# Nanobody changes at the surface of an Empedobacter T9SS sorting domain

Target, a T9SS type A sorting domain-containing protein from Empedobacter: MCTFLITLPDSDLGVSEISKVDFEVYPNPTTDIINIKTKGKLSSSTLYNLNGEVVLKSTDSKINVKNLFKGIYVLRTLIDGKESTKKIIKN

Starting nanobody (VHH): EVQLVESGGGLVQAGESLRLSCAASGSDFDTATPGWYRQPPGKQREGVAAINSDGYKQYAESVKGRFAISKANAKNTVYLQMNSLRPEDTAVYYCKVSDDYGDYWGQGTQVTVSS

The site comprises target strand residues V55, L56, K57 and Y73 and loop residues N51, E53, V54 and K66 to F69. Both chains are numbered sequentially, without an antibody numbering scheme.

All structures and effects on binding are a model's predictions, not measurements. Each candidate changes the baseline, the best binder so far, and is compared with it.

## N to D at position 52, S to Y at 98, D to S at 103

Binder N52 (CDR2) hydrogen-bonds to the target's V55 backbone. In CDR3, S98 rests against target K66, which D103 only grazes. Predicted affinity following these changes decreases sharply. No reliable binding pose emerges, and the cause cannot be assigned to one change.

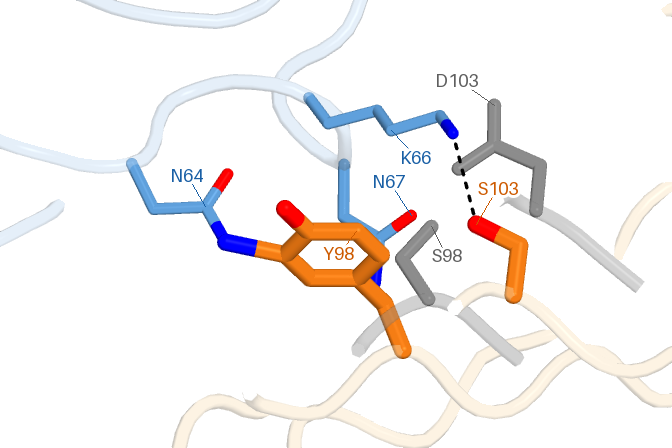
The changes at 98 and 103 near target N64, K66 and N67, with old side chains gray, new ones orange and target residues blue. Here and below, any dashes link polar atoms that lie close in one sampled model; the text follows the consensus of the predictions, so the two can differ.

## D to F at position 54

Binder D54 (CDR2) lies against target L56 and K57 and hydrogen-bonds to the K57 backbone. In silico, this change should lower affinity greatly. The pose becomes uncertain, perhaps because phenylalanine's side chain can neither hydrogen-bond nor complement the lysine's charge.

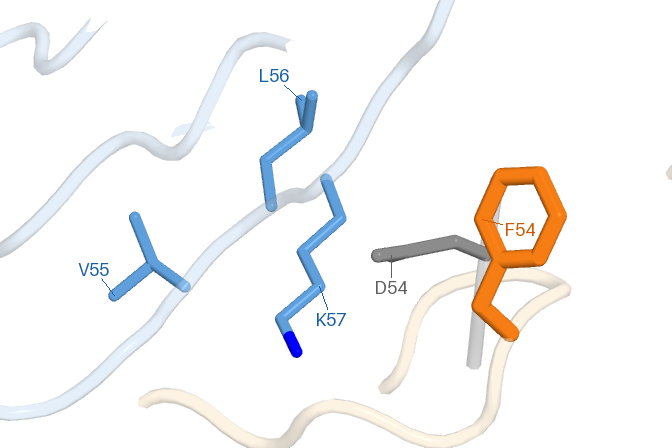
D to F at 54, with target V55, L56 and K57.

## Y to F at position 56

Binder Y56 (CDR2) packs against target V54, V55 and K57. With phenylalanine, computed affinity stays about where it was, and the baseline stands. The ring keeps the same partners, suggesting that the hydroxyl is dispensable, although binder A50 loses contact with target N67.

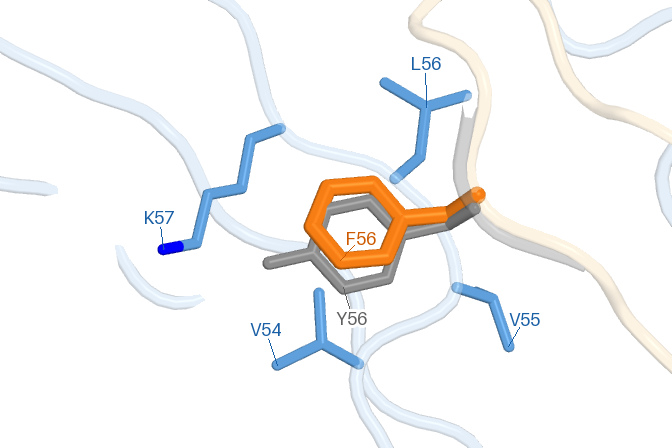
Y to F at 56, with target V54 to K57.

## D to S at position 103

Binder D103 makes only glancing contact with target K66. Binding of the serine variant is expected to increase, and it becomes the baseline. S103 has no persistent target contact, so its contacts do not explain the gain.

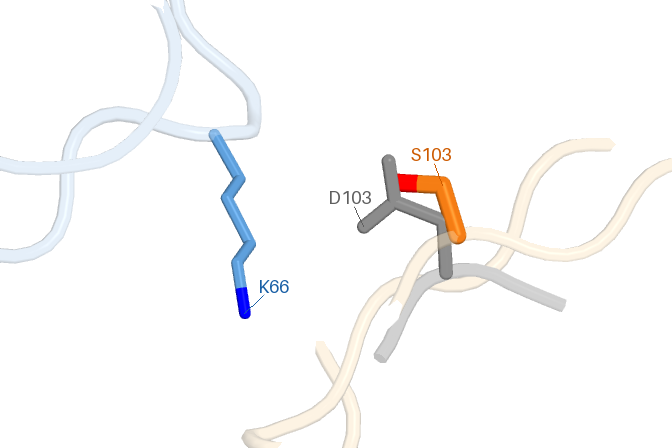
D to S at 103, with target K66.

## S to R at position 98

Binder S98 rests against target K66 and, in this baseline, hydrogen-bonds to target N67. Predicted affinity following the change decreases steeply. No dependable pose remains. A long, positive side chain plausibly fits poorly beside that lysine.

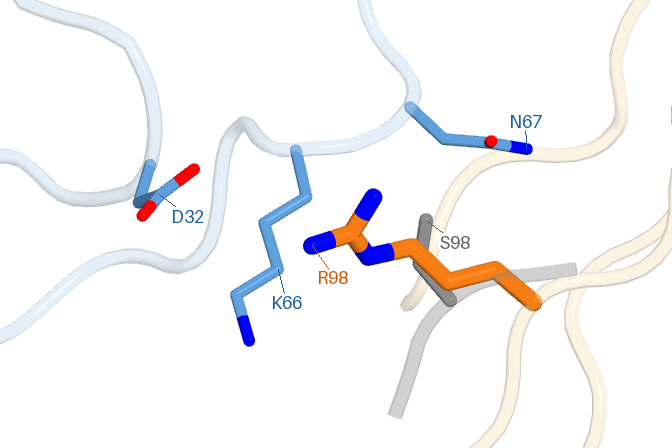
S to R at 98, with target D32, K66 and N67.

## S to D at position 53, Y to W at 56, S to Y at 98

Binder S53 (CDR2) contacts target N64 and hydrogen-bonds to its backbone. Y56 covers target V54, V55 and K57, while S98 meets target K66 and N67. In silico, these changes should lower affinity considerably. The model cannot place the binder reliably. Crowding at 98 may contribute, but no change is isolated.

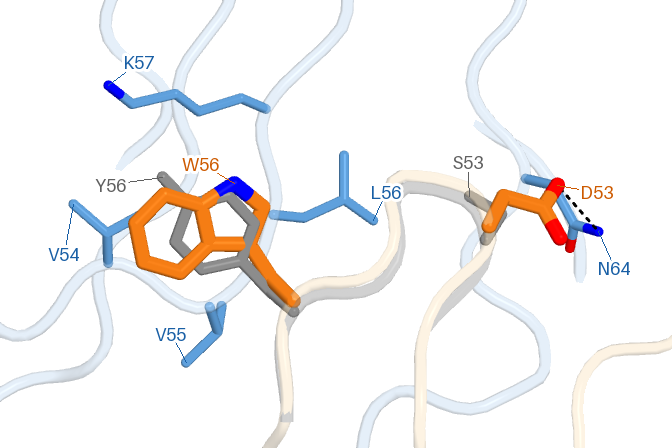
Y to W at 56 and S to D at 53, with target V54 to K57 and N64.

## Q to F at position 58

Binder Q58 (CDR2) packs against target V55 and F69 and hydrogen-bonds to target Y73 and the F69 backbone. With phenylalanine, modelled affinity falls far. The pose is unresolved, probably because the ring cannot replace the amide's hydrogen bonds.

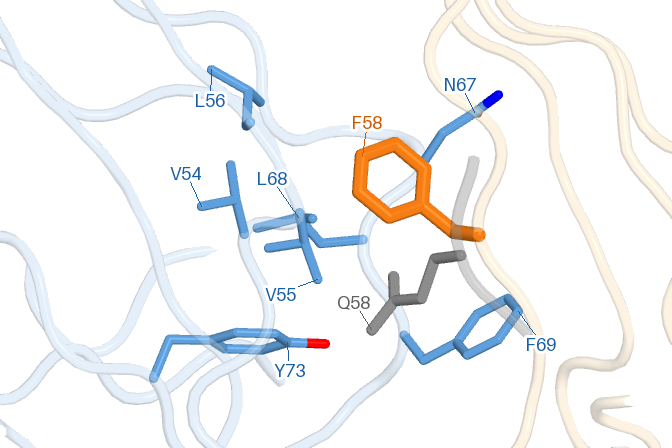
Q to F at 58, laid onto the baseline pose, with target V54 to L56, N67 to F69 and Y73.

## N to L at position 52

Binder N52 hydrogen-bonds to the target's V55 backbone and touches target L56. Binding of the leucine variant is expected to decrease greatly. No convincing pose forms. Leucine is similar in size but nonpolar, so it may leave that backbone without a partner.

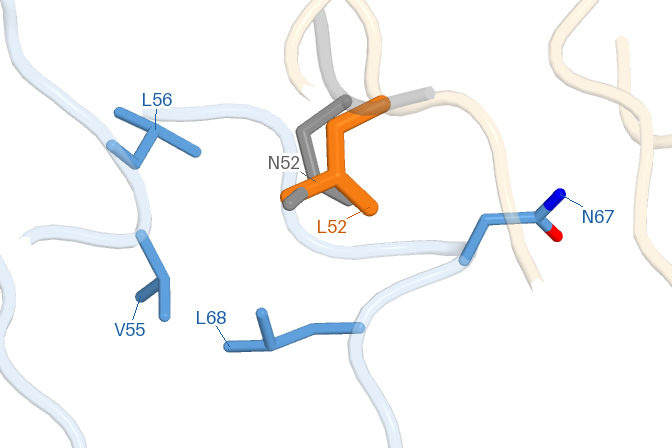
N to L at 52, with target V55, L56, N67 and L68.

## Y to G at position 56

Binder Y56 lies across target V54, V55 and K57. Predicted affinity following the change to glycine decreases. G56 makes no lasting target contact, and binder A50 leaves target N67. The lost packing at 56 is the likelier cause, since the phenylalanine variant tolerates the same loss at A50.

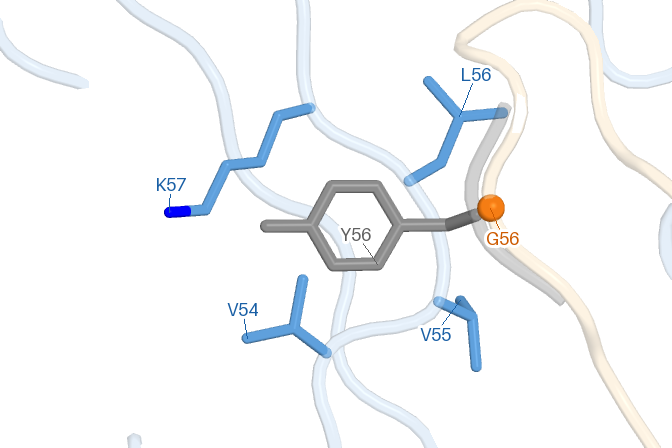
Y to G at 56, with target V54 to K57.

## Y to F at position 59

Binder Y59 (CDR2) only brushes target F69. In silico, this change should not appreciably alter affinity, and it is not kept. F59 remains peripheral, which suggests that the hydroxyl matters little. Binder A50 again loses target N67.

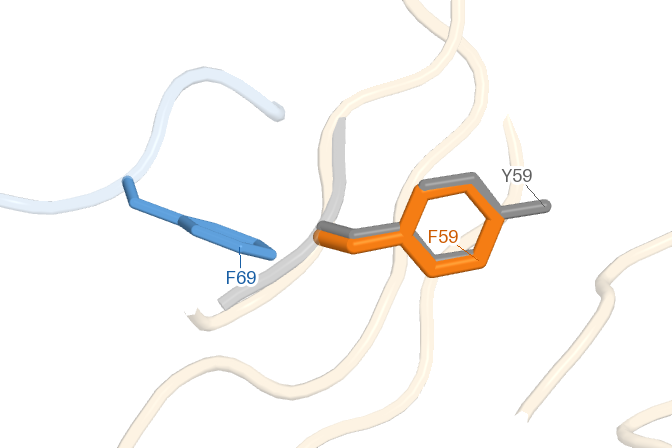
Y to F at 59, with target F69.

## Y to R at position 56, Q to E at 58, S to M at 98

Binder Y56 contacts target V54, V55 and K57; Q58 contacts target V55, F69 and Y73; and S98 contacts target K66 and N67. With these changes, computed affinity falls sharply. No trustworthy pose results. New charges on a largely nonpolar patch could be responsible, as could the longer side chain at 98.

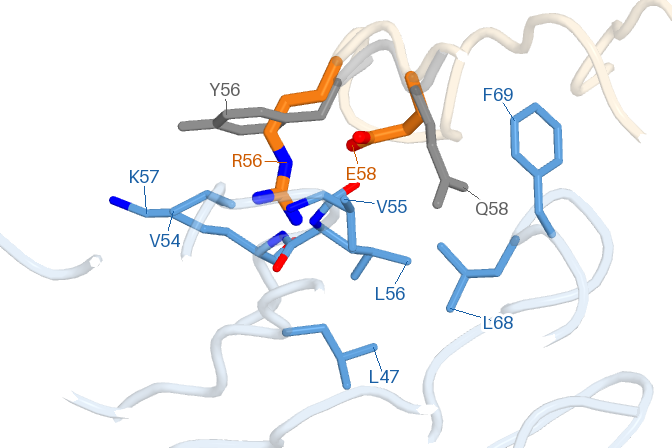
Q to E at 58 and Y to R at 56, laid onto the baseline pose, with target L47, V54 to K57, L68 and F69.

## A to H at position 50

Binder A50 (CDR2) sits against target N67 and F69. Binding of the histidine variant is expected to decrease greatly. Its placement is uncertain, presumably because a ring overfills the space occupied by a methyl group.

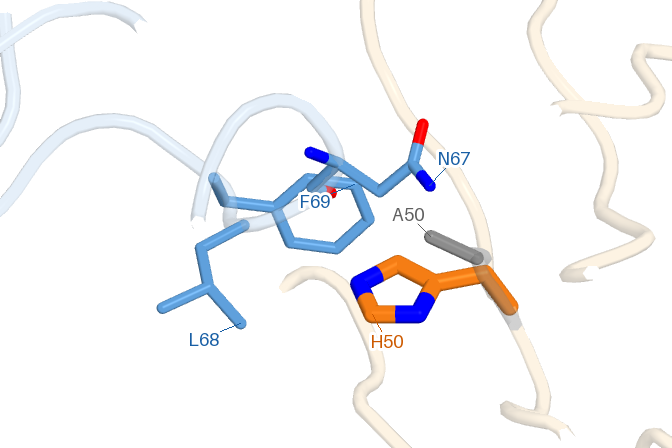
A to H at 50, with target N67, L68 and F69.

## Y to K at position 56

Binder Y56 rests on target V54, V55 and K57. Predicted affinity following the change to lysine decreases steeply. Unlike glycine, lysine leaves no credible pose, suggesting an added penalty for positive charge beside the valines and target K57.

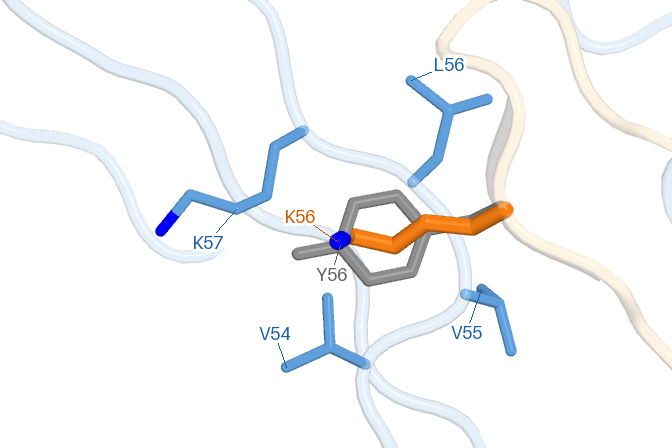
Y to K at 56, with target V54 to K57.

## P to K at position 34, Y to L at 56, Y to E at 59

Binder P34 (CDR1) hydrogen-bonds through its backbone to target N67. Y56 packs against target V54, V55 and K57, and Y59 grazes target F69. In silico, these changes should raise affinity, and all enter the baseline.

Binder L56 now packs against target V54, V55 and L56. K34 has no stable target contact, and E59 stays peripheral. Binder T33 and I51 lose their backbone hydrogen bonds to target N67, and A50 loses its packing there. Instead, binder K96 hydrogen-bonds to N67, while Q58 bonds to the N67 backbone and packs against target L68. Leucine plausibly suits the aliphatic patch, but the gain belongs to the combination.

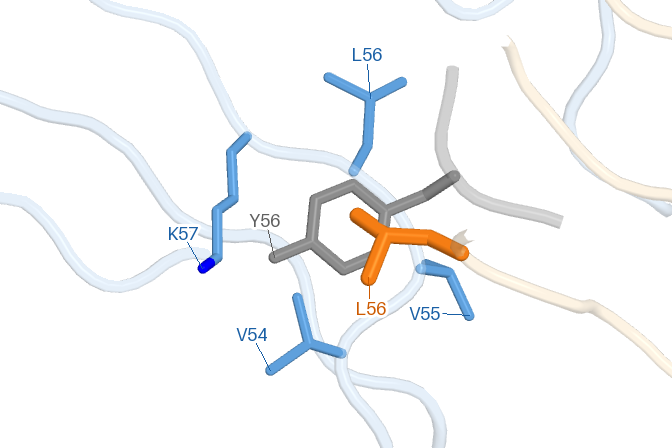
Y to L at 56, with target V54 to K57.

## T to Y at position 33, Q to Y at 58, E to D at 59

Binder T33 (CDR1) touches target N67, and E59 brushes target F69. Q58 packs against target V55, L68 and F69 and hydrogen-bonds to the N67 and F69 backbones. With these changes, modelled affinity falls.

Binder Y33 adds a hydrogen bond to the target's N67 backbone, N52 bonds to target V55's backbone again, and D59 bonds through its backbone to target N49, N51 and E53. However, Y58 packs against target E53, V55 and F69 without glutamine's hydrogen bonds, and D59 brings like charge near E53. Binder L56 also loses target V55, and E61 loses target N51. These costs may outweigh the new bonds.

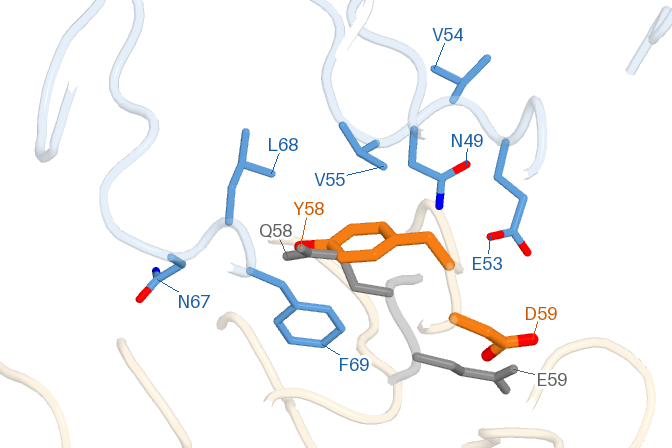
Q to Y at 58 and E to D at 59, with target N49, E53 to V55 and N67 to F69.

## S to D at position 103

Binder S103 barely reaches target K66. Binding of the variant with aspartate restored is expected to increase, and it becomes the baseline. D103 now forms a salt bridge with K66. The starting aspartate only grazed this lysine, so the changes at 34, 56 and 59 may have brought the charges into register.

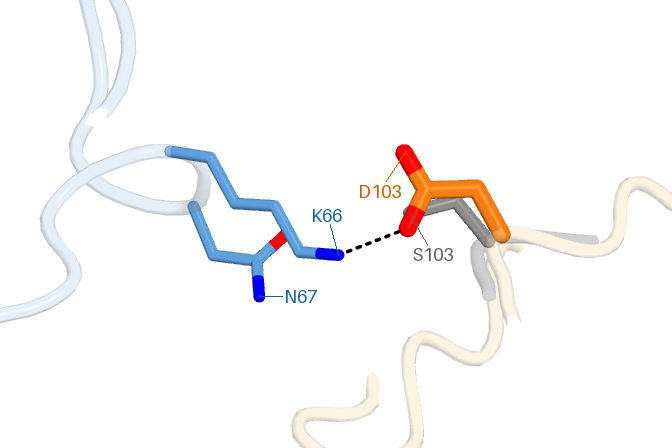
S to D at 103, with target K66 and N67.

## Q to V at position 58

Binder Q58 packs against target V55, L68 and F69 and hydrogen-bonds to the N67 and F69 backbones. Predicted affinity following the change to valine decreases greatly. No reliable pose survives, probably because valine lacks both glutamine's reach and its amide.

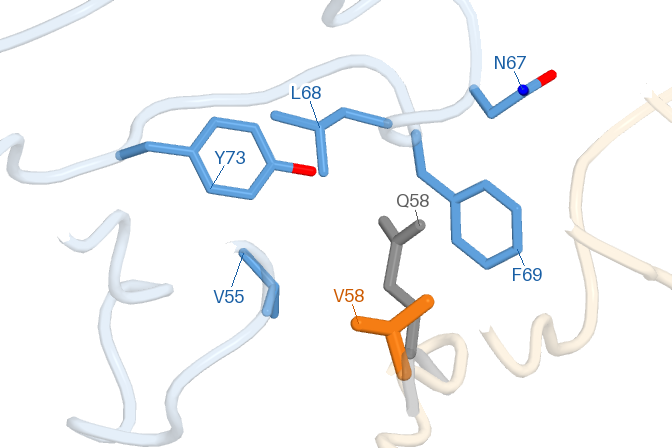
Q to V at 58, laid onto the baseline pose, with target V55, N67 to F69 and Y73.

## The resulting design

The best design overall: EVQLVESGGGLVQAGESLRLSCAASGSDFDTATKGWYRQPPGKQREGVAAINSDGLKQEAESVKGRFAISKANAKNTVYLQMNSLRPEDTAVYYCKVSDDYGDYWGQGTQVTVSS

It differs from the start by P to K at position 34, Y to L at 56 and Y to E at 59. Its predicted binding is far stronger, and its interface is modelled with confidence.

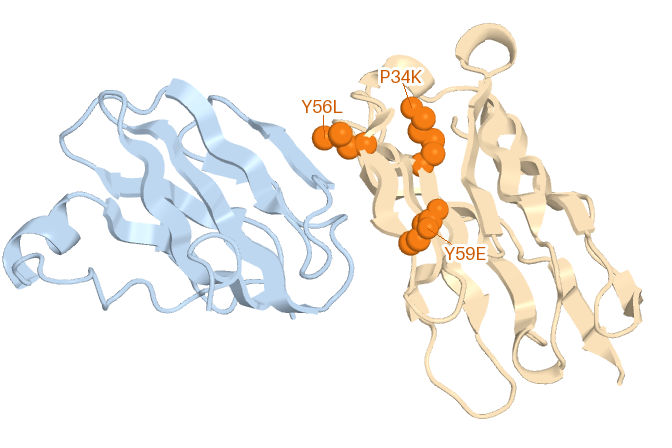
The final complex, with the target pale blue, the binder pale orange and side chains that differ from the start as orange spheres.

## What the predictions favor

The predictions favor nonpolar packing on target V54, V55, L56 and F69, combined with hydrogen bonds around target N67. Binder position 58 supplies both through glutamine, and every candidate replacing it fares worse. Position 56 suits a hydrophobic side chain, with leucine in the best design, rather than glycine or lysine. A small residue is favored at 50, which joins framework Y37 against target F69.

Binder K96 and a small, polar S98 hydrogen-bond to target N67. Framework E61 bonds to target N51, and K64 pairs with target E53. Aspartate at 103 is favored when it can form a salt bridge with target K66.

The predictions disfavor bulk at binder positions 50 and 98, positive charge at 56 and 98, and the nonpolar replacements tried for N52, D54 and Q58.